A leucine on the last helix of the target, a DUF35 domain-containing protein from Chloroflexota, lay at the heart of the binding site. Around it were a glutamate-rich loop and a stretch of chain near the N terminus.

Target sequence: MNKHLLADLDPYTAAPETDTLGFTPLAVGWLTRQRPIATGKVPANFVAHLLAFCEVGNVVFPWPRPQPCPFCGALPPSEVDGRAYTPGLGEIRVIGEEEIYAAPSLIYHYVVAHNYQPPAEFVTAVLHGPQPGTAEYNALVRSLR

Starting minibinder, 63 residues: MMLTFNFTFDGKRYRLDIFREDDFIFARLFRVDSRGKRYLVLLIVFRPDGSFKVYRFRVRGLD

A model of the two together, with the target as the first chain:
Amino acid sequence: MNKHLLADLDPYTAAPETDTLGFTPLAVGWLTRQRPIATGKVPANFVAHLLAFCEVGNVVFPWPRPQPCPFCGALPPSEVDGRAYTPGLGEIRVIGEEEIYAAPSLIYHYVVAHNYQPPAEFVTAVLHGPQPGTAEYNALVRSLR
Amino acid sequence: MMLTFNFTFDGKRYRLDIFREDDFIFARLFRVDSRGKRYLVLLIVFRPDGSFKVYRFRVRGLD
Repeated sequence: MNKHLLADLDPYTAAPETDTLGFTPLAVGWLTRQRPIATGKVPANFVAHLLAFCEVGNVVFPWPRPQPCPFCGALPPSEVDGRAYTPGLGEIRVIGEEEIYAAPSLIYHYVVAHNYQPPAEFVTAVLHGPQPGTAEYNALVRSLR
Repeated sequence: MMLTFNFTFDGKRYRLDIFREDDFIFARLFRVDSRGKRYLVLLIVFRPDGSFKVYRFRVRGLD
């Protein structure tokens, strides 16, 4: 399993959805020290929306054990704006018009702590796609598993 | 409860699933290749207010 070798917008071929539905989400935010990190500014409203996807209760595929940040080693204390957040808890799914994006929940930490700039199409899907915690988003995620 | 329809149209095999999830109705259309593998090509979400949203996902690996 080579999740740590995924460049942004690579097909995430190991995704559980590939076996059940025959589609492959695109990887976003699977950062390693072995590759340059895209850095830059992001809209402030993107950061708030991204946190909502990464909140503990909204993580779609929790991992058995939370993973630390590969750059700083931190599992920081996990309340941001009243929301419970654990950086390496698992994977999120962001639903765009033509793609589904798969990211580690670490992606929020990468954005705020390491100036990571995700691809523009991911930013658009976070801002304008179905939002976590809504009944429609929850039903969509269940329909795609 | 899921309704499933398997059919051929214009020489291509399809599977259509229709089912309810919470207050939503979903329609999933798959292409089915010669080896029987399913590829999700269309997802429709029907909302309780009568509106709907269509997702046309990009498919990879379909022969």

That leucine, Leu140, and its helix rested against the binder's sheet, meeting Phe24, Phe26, Val45 and Tyr55. Basic binder residues paired with the target's Glu97, Glu98 and Glu99, while the binder's fourth strand hydrogen-bonded to the backbone of target Thr20 and Leu21. All structures and binding changes described here were computed, and none was checked by experiment. Each mutant was made from the current lead, initially the starting design.

## Mutant 1: position 60

Changing Arg60 to His was predicted to be neutral. This binder loop residue exchanged a salt bridge to target Glu99 for a hydrogen bond, and packed against both Glu99 and Leu26. The trade was apparently even, and arginine stayed.

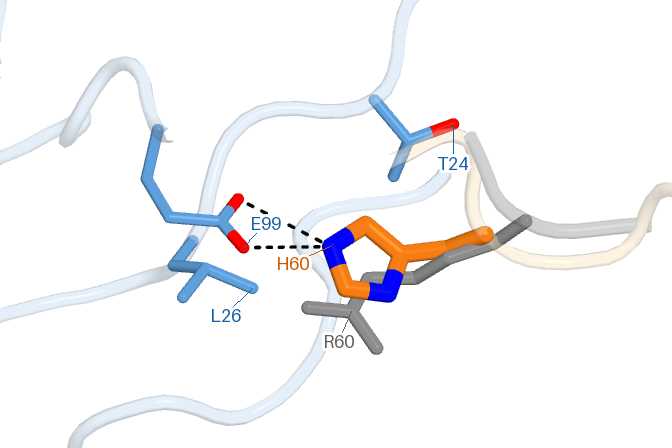
Arg60 to His, with the old side chain in gray, the new one in orange, and target Thr24, Leu26 and Glu99 in blue. Only one of the repeated predictions is pictured each time, with dashes for its possible hydrogen bonds; the description keeps to bonds found in a majority of the models.

## Mutant 2: position 40

Leu40 to Ile gave a poorer predicted binder. Isoleucine kept the backbone hydrogen bond to target Leu21 and the packing on Phe23, but other binder residues lost contacts with target Thr20, Leu144 and Glu98. Branching closer to the backbone may have shifted the fourth strand.

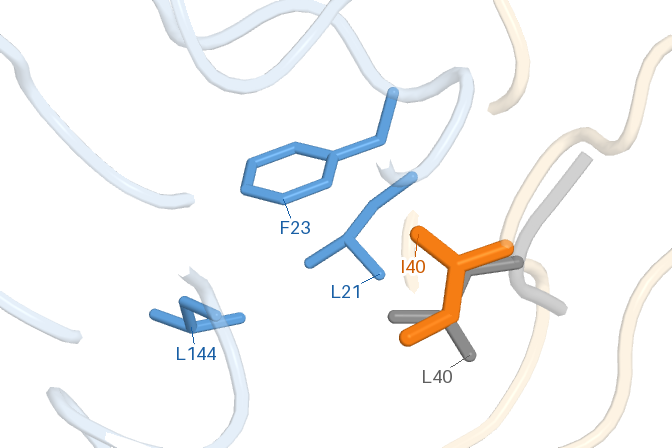
Leu40 to Ile beside target Leu21, Phe23 and Leu144.

## Mutant 3: position 57

The modelled interaction became weaker with Phe57 changed to His. On the fifth strand, phenylalanine had lain against target Glu98, Glu99 and Ile100, whereas histidine met Phe23 instead. The binder also lost packing on the target helix and the salt bridge from its Arg58 to Glu98. The more polar ring probably suited this partly nonpolar patch less well.

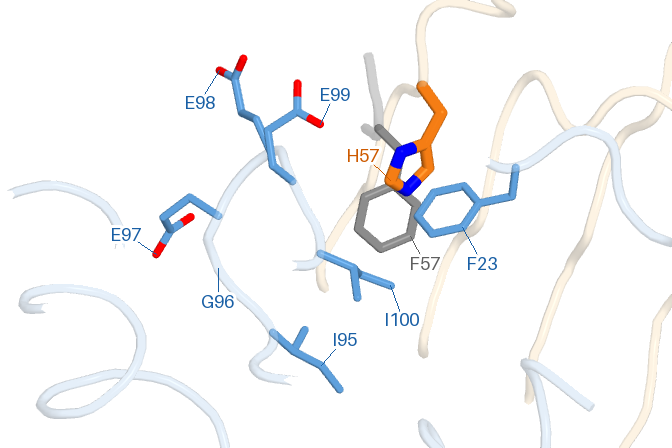
Phe57 to His with target Phe23 and the segment from Ile95 to Ile100.

## Mutant 4: positions 26 and 28

Together, Phe26 to Val and Arg28 to Ser were expected to reduce affinity. Phenylalanine had spanned target Ala139, Leu140 and Ser143, but the short valine reached only Ala139. Serine hydrogen-bonded to Ser143, whose backbone arginine had bound, and binder Asp22 lost its salt bridge to target Arg142. Thinner coverage of the helix was a plausible cause, though neither mutation was tested alone.

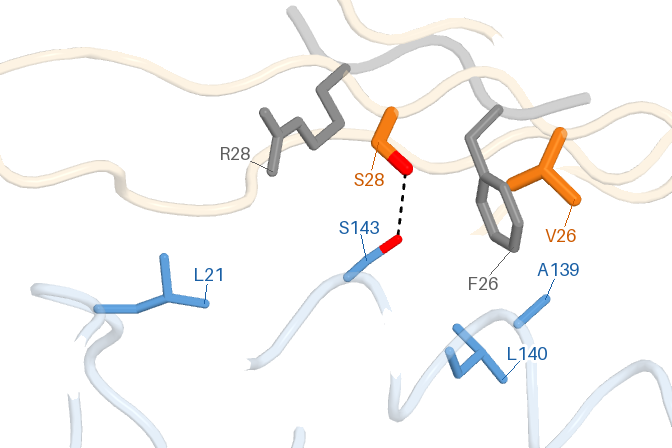
Phe26 to Val and Arg28 to Ser near target Leu21, Ala139, Leu140 and Ser143.

## Mutant 5: positions 26 and 56

Pairing Phe26 to Tyr with Arg56 to Tyr brought a large predicted loss. The binder could no longer be placed reliably on the target. Arg56 had only grazed target Glu97 and Glu98, while Phe26 had faced the helix, where an added hydroxyl might be hard to bury. Either mutation could have been responsible.

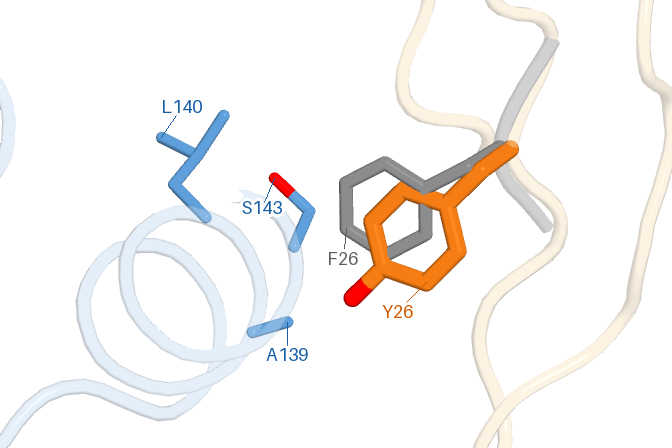
Phe26 to Tyr with target Ala139, Leu140 and Ser143.

## Mutant 6: position 57

Phe57 to Tyr was predicted to be strongly deleterious. No dependable binding arrangement emerged, so new contacts could not be assigned. Tyrosine adds only a hydroxyl, which suggested that the space by target Ile100 tolerated extra polarity or length poorly.

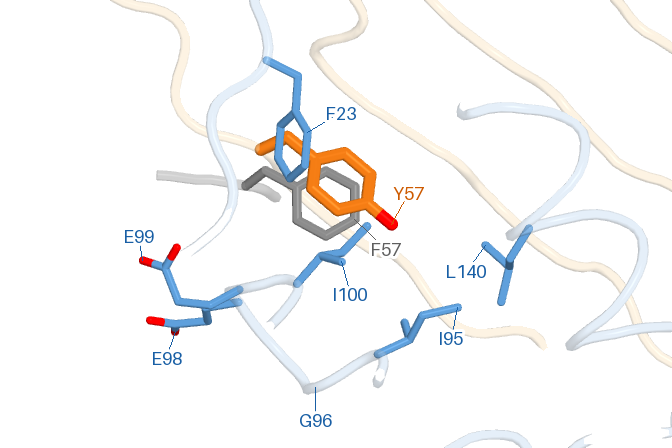
Phe57 to Tyr among target Phe23, Ile95, Glu98, Glu99 and Ile100.

## Mutant 7: positions 26 and 38

A far poorer predicted binder resulted from Phe26 to Thr combined with Arg38 to Phe. Its position on the target was uncertain. The mutations removed both a ring that had covered the target helix and an arginine that had hydrogen-bonded to the backbone of target Thr20, and their effects could not be separated.

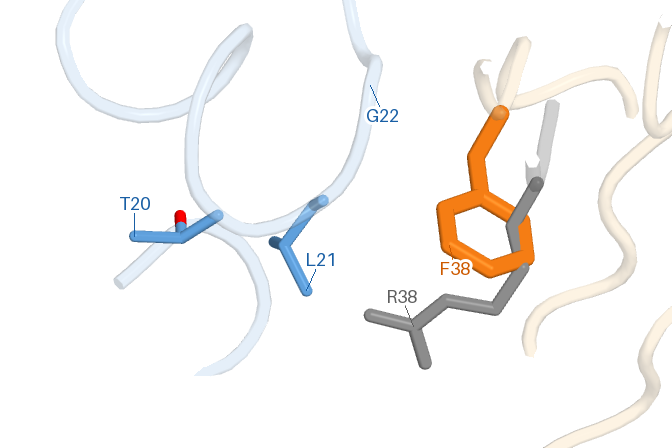
Arg38 to Phe alongside target Thr20, Leu21 and Gly22.

## Mutant 8: positions 53 and 57

Lys53 to Arg with Phe57 to His left predicted affinity about the same, and the current lead stood. Arginine preserved the salt bridge to target Glu97, while histidine again left the acidic loop for target Phe23. Because His57 alone had been deleterious, Arg53 appeared to compensate, although the contacts did not show how.

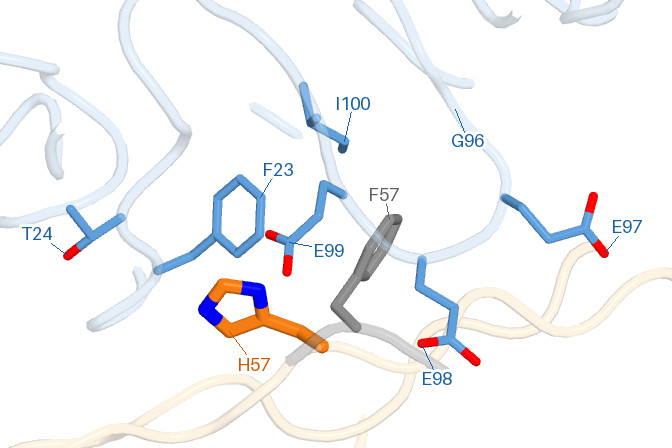
Phe57 to His with target Phe23, Thr24 and the segment from Gly96 to Ile100.

## Mutant 9: position 53

Mutating Lys53 to Asn produced a predicted loss. Lysine had formed a salt bridge with target Glu97, but the shorter, uncharged asparagine merely brushed Glu136. Binder Arg58 also lost its backbone hydrogen bond to target Glu98. A long, positive side chain seemed useful for reaching this acidic loop.

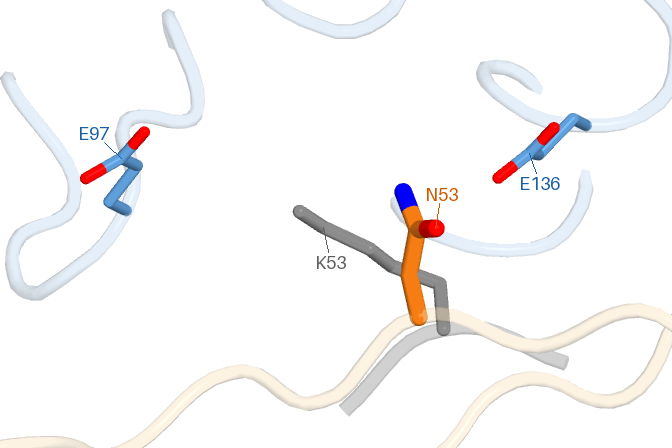
Lys53 to Asn near target Glu97 and Glu136.

## Mutant 10: position 26

Phe26 to Met was expected to enhance affinity, and this mutant became the current lead. Methionine gave up target Ser143 but kept Ala139 and Leu140, and binder Leu43 now reached Leu140 too, although binder Arg58 lost its backbone bond to Glu98. A flexible, nonpolar chain may have let the sheet settle more closely against the helix.

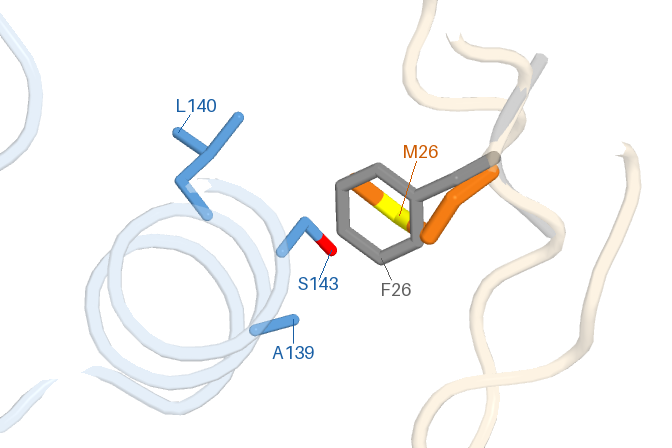
Phe26 to Met with target Ala139, Leu140 and Ser143.

## Mutant 11: position 22

Asp22 to Gln made little difference to the modelled interaction and was not kept. The salt bridge from this binder loop to target Arg142 disappeared, leaving only glancing contact with Arg142 and Ala135. Exposed ion pairs often contribute little because water competes for both charges, which may have applied here.

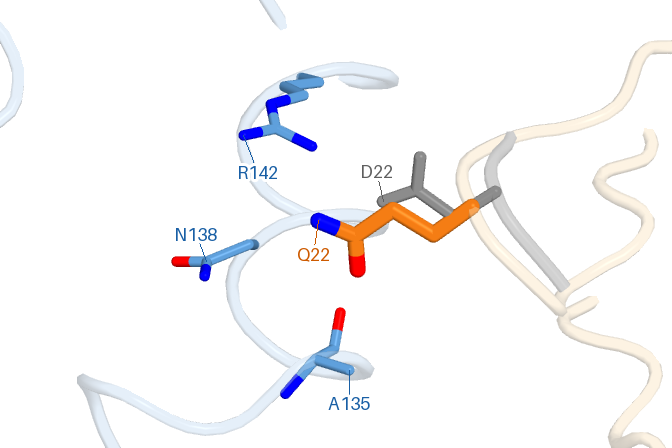
Asp22 to Gln beside target Ala135, Asn138 and Arg142.

## Mutant 12: position 55

With Tyr55 changed to Asp, the modelled interaction became much weaker. Tyrosine had packed against target Ile95 and Leu140, and the mutant yielded no trustworthy complex. Aspartate presumably left these hydrophobic residues uncovered while bringing a negative charge near the target's glutamates.

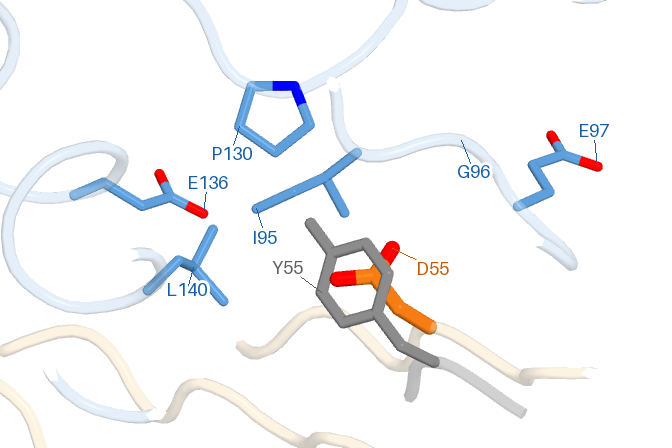
Tyr55 to Asp among target Ile95, Glu97, Pro130, Glu136 and Leu140.

## Mutant 13: position 45

Val45 to Ile gave a predicted gain and joined Met26 in the current lead. Both side chains reached from the fourth strand to target Glu136 and Leu140, while binder Met26 lost touch with Leu140. The extra carbon may have filled space beside the helix, but no new contact accounted for the gain.

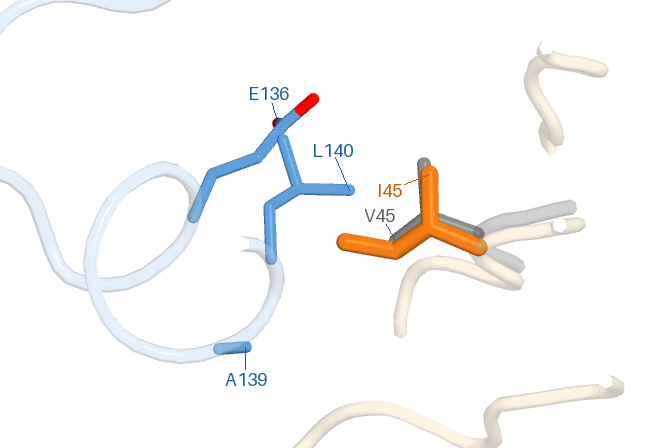
Val45 to Ile with target Glu136, Ala139 and Leu140.

## Mutant 14: positions 28 and 60

The combination of Arg28 to Ser and Arg60 to Tyr was expected to reduce affinity sharply. Serine lost arginine's hydrogen bond to the backbone of target Ser143 and found no lasting partner. Tyrosine kept a contact with target Pro11 and added packing on Thr24 and Leu26. Despite some gains elsewhere, binder Phe30, Lys37 and Arg38 lost contacts with target Leu21, Thr18 and Thr20, respectively. These losses may have outweighed the new packing, but neither mutation could be singled out.

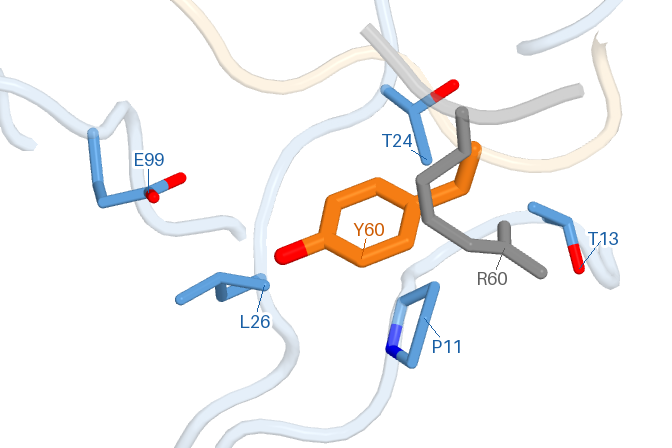
Arg60 to Tyr near target Pro11, Thr24, Leu26 and Glu99.

## Mutant 15: position 24

Phe24 to Tyr was neutral in the prediction, so phenylalanine remained. Either ring covered target Ala135, Glu136 and Ala139. Tyrosine added a hydrogen bond to the Glu136 backbone, perhaps offset by the loss of the salt bridge between binder Arg58 and target Glu98.

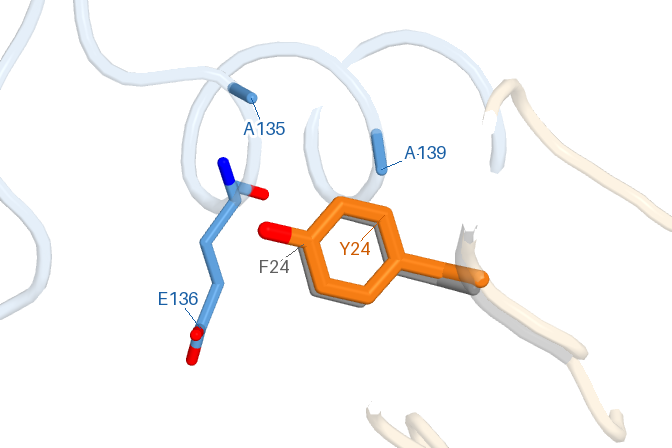
Phe24 to Tyr beside target Ala135, Glu136 and Ala139.

## Mutant 16: positions 1 and 39

Met1 to Lys with Tyr39 to Phe made a better predicted binder, and both mutations entered the current lead. Tyrosine had only skimmed target Leu21 and Gly22, whereas phenylalanine packed against Gly22, and binder Met26 regained target Leu140. Position 1 made no stable contact before or after. Glycine leaves its backbone open to a flat ring, offering one explanation, but a contribution from Lys1 could not be excluded.

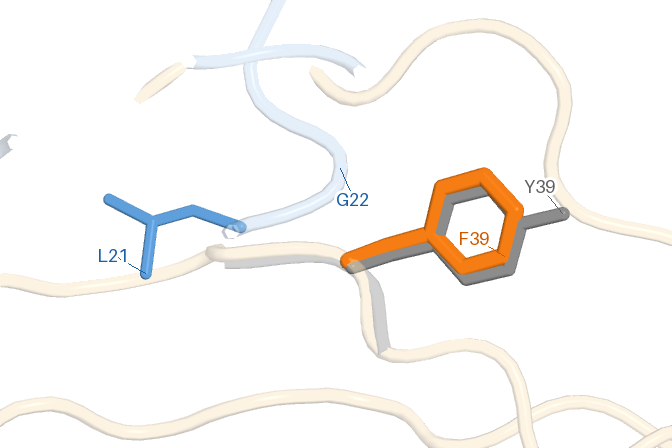
Tyr39 to Phe with target Leu21 and Gly22.

## Mutant 17: position 57

Predicted affinity was essentially unchanged by Phe57 to Leu, which was not adopted. Leucine retained target Phe23 and Ile100 but gave up Glu98 and Glu99. Binder Arg58 lost its backbone bond to Glu98, while binder Leu40 gained packing on target Leu21. Set beside histidine and tyrosine, this suggested that nonpolar character mattered more here than an aromatic ring.

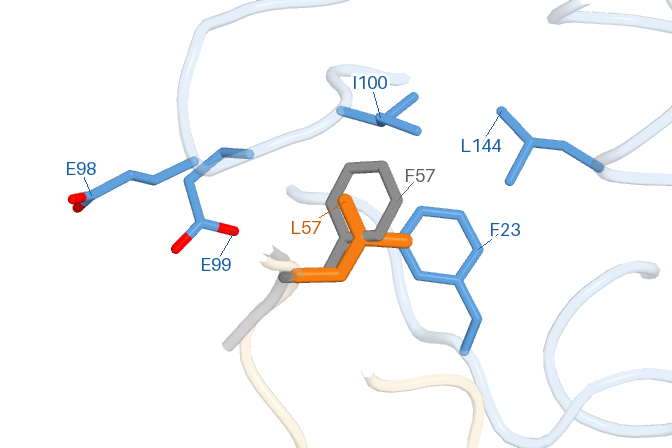
Phe57 to Leu among target Phe23, Glu98, Glu99, Ile100 and Leu144.

## The final design and the target's preferences

The best design overall was mutant 16, a far better predicted binder than the start. It carried Met1 to Lys, Phe26 to Met, Tyr39 to Phe and Val45 to Ile.

Final sequence: KMLTFNFTFDGKRYRLDIFREDDFIMARLFRVDSRGKRFLVLLIIFRPDGSFKVYRFRVRGLD

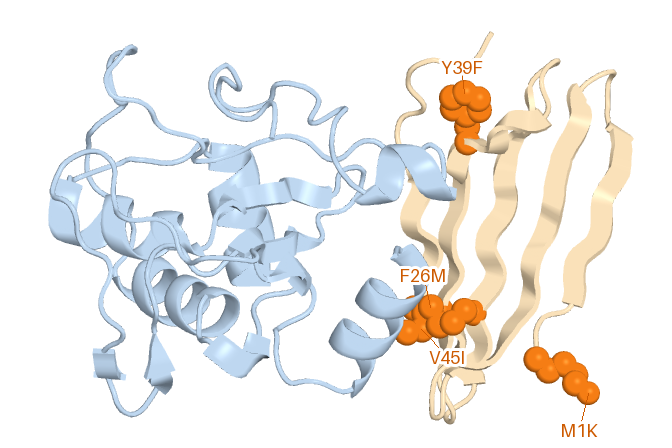
The final complex, with the target in pale blue, the binder in pale orange and the side chains that differ from the start as orange spheres.

The predictions favored a hydrophobic core around target Leu140, built from a flexible Met26, aliphatic Leu43 and Ile45, and the large ring of Tyr55. Binder position 24 accepted phenylalanine or tyrosine, and position 57 accepted phenylalanine or leucine. Facing the acidic loop, lysine or arginine at binder position 53 maintained the salt bridge, supported by Arg58 and Arg60. Binder residues 37 to 40 held the target's N-terminal stretch through hydrogen bonds to its backbone and through packing, with leucine preferred at 40 and Phe39 favored in company with Lys1.

The predictions argued against aspartate at binder position 55, tyrosine or an uncompensated histidine at 57, asparagine at 53 and isoleucine at 40. Small or hydroxyl-bearing residues at 26 and serine at 28 also looked best avoided, although that evidence came only from double mutants.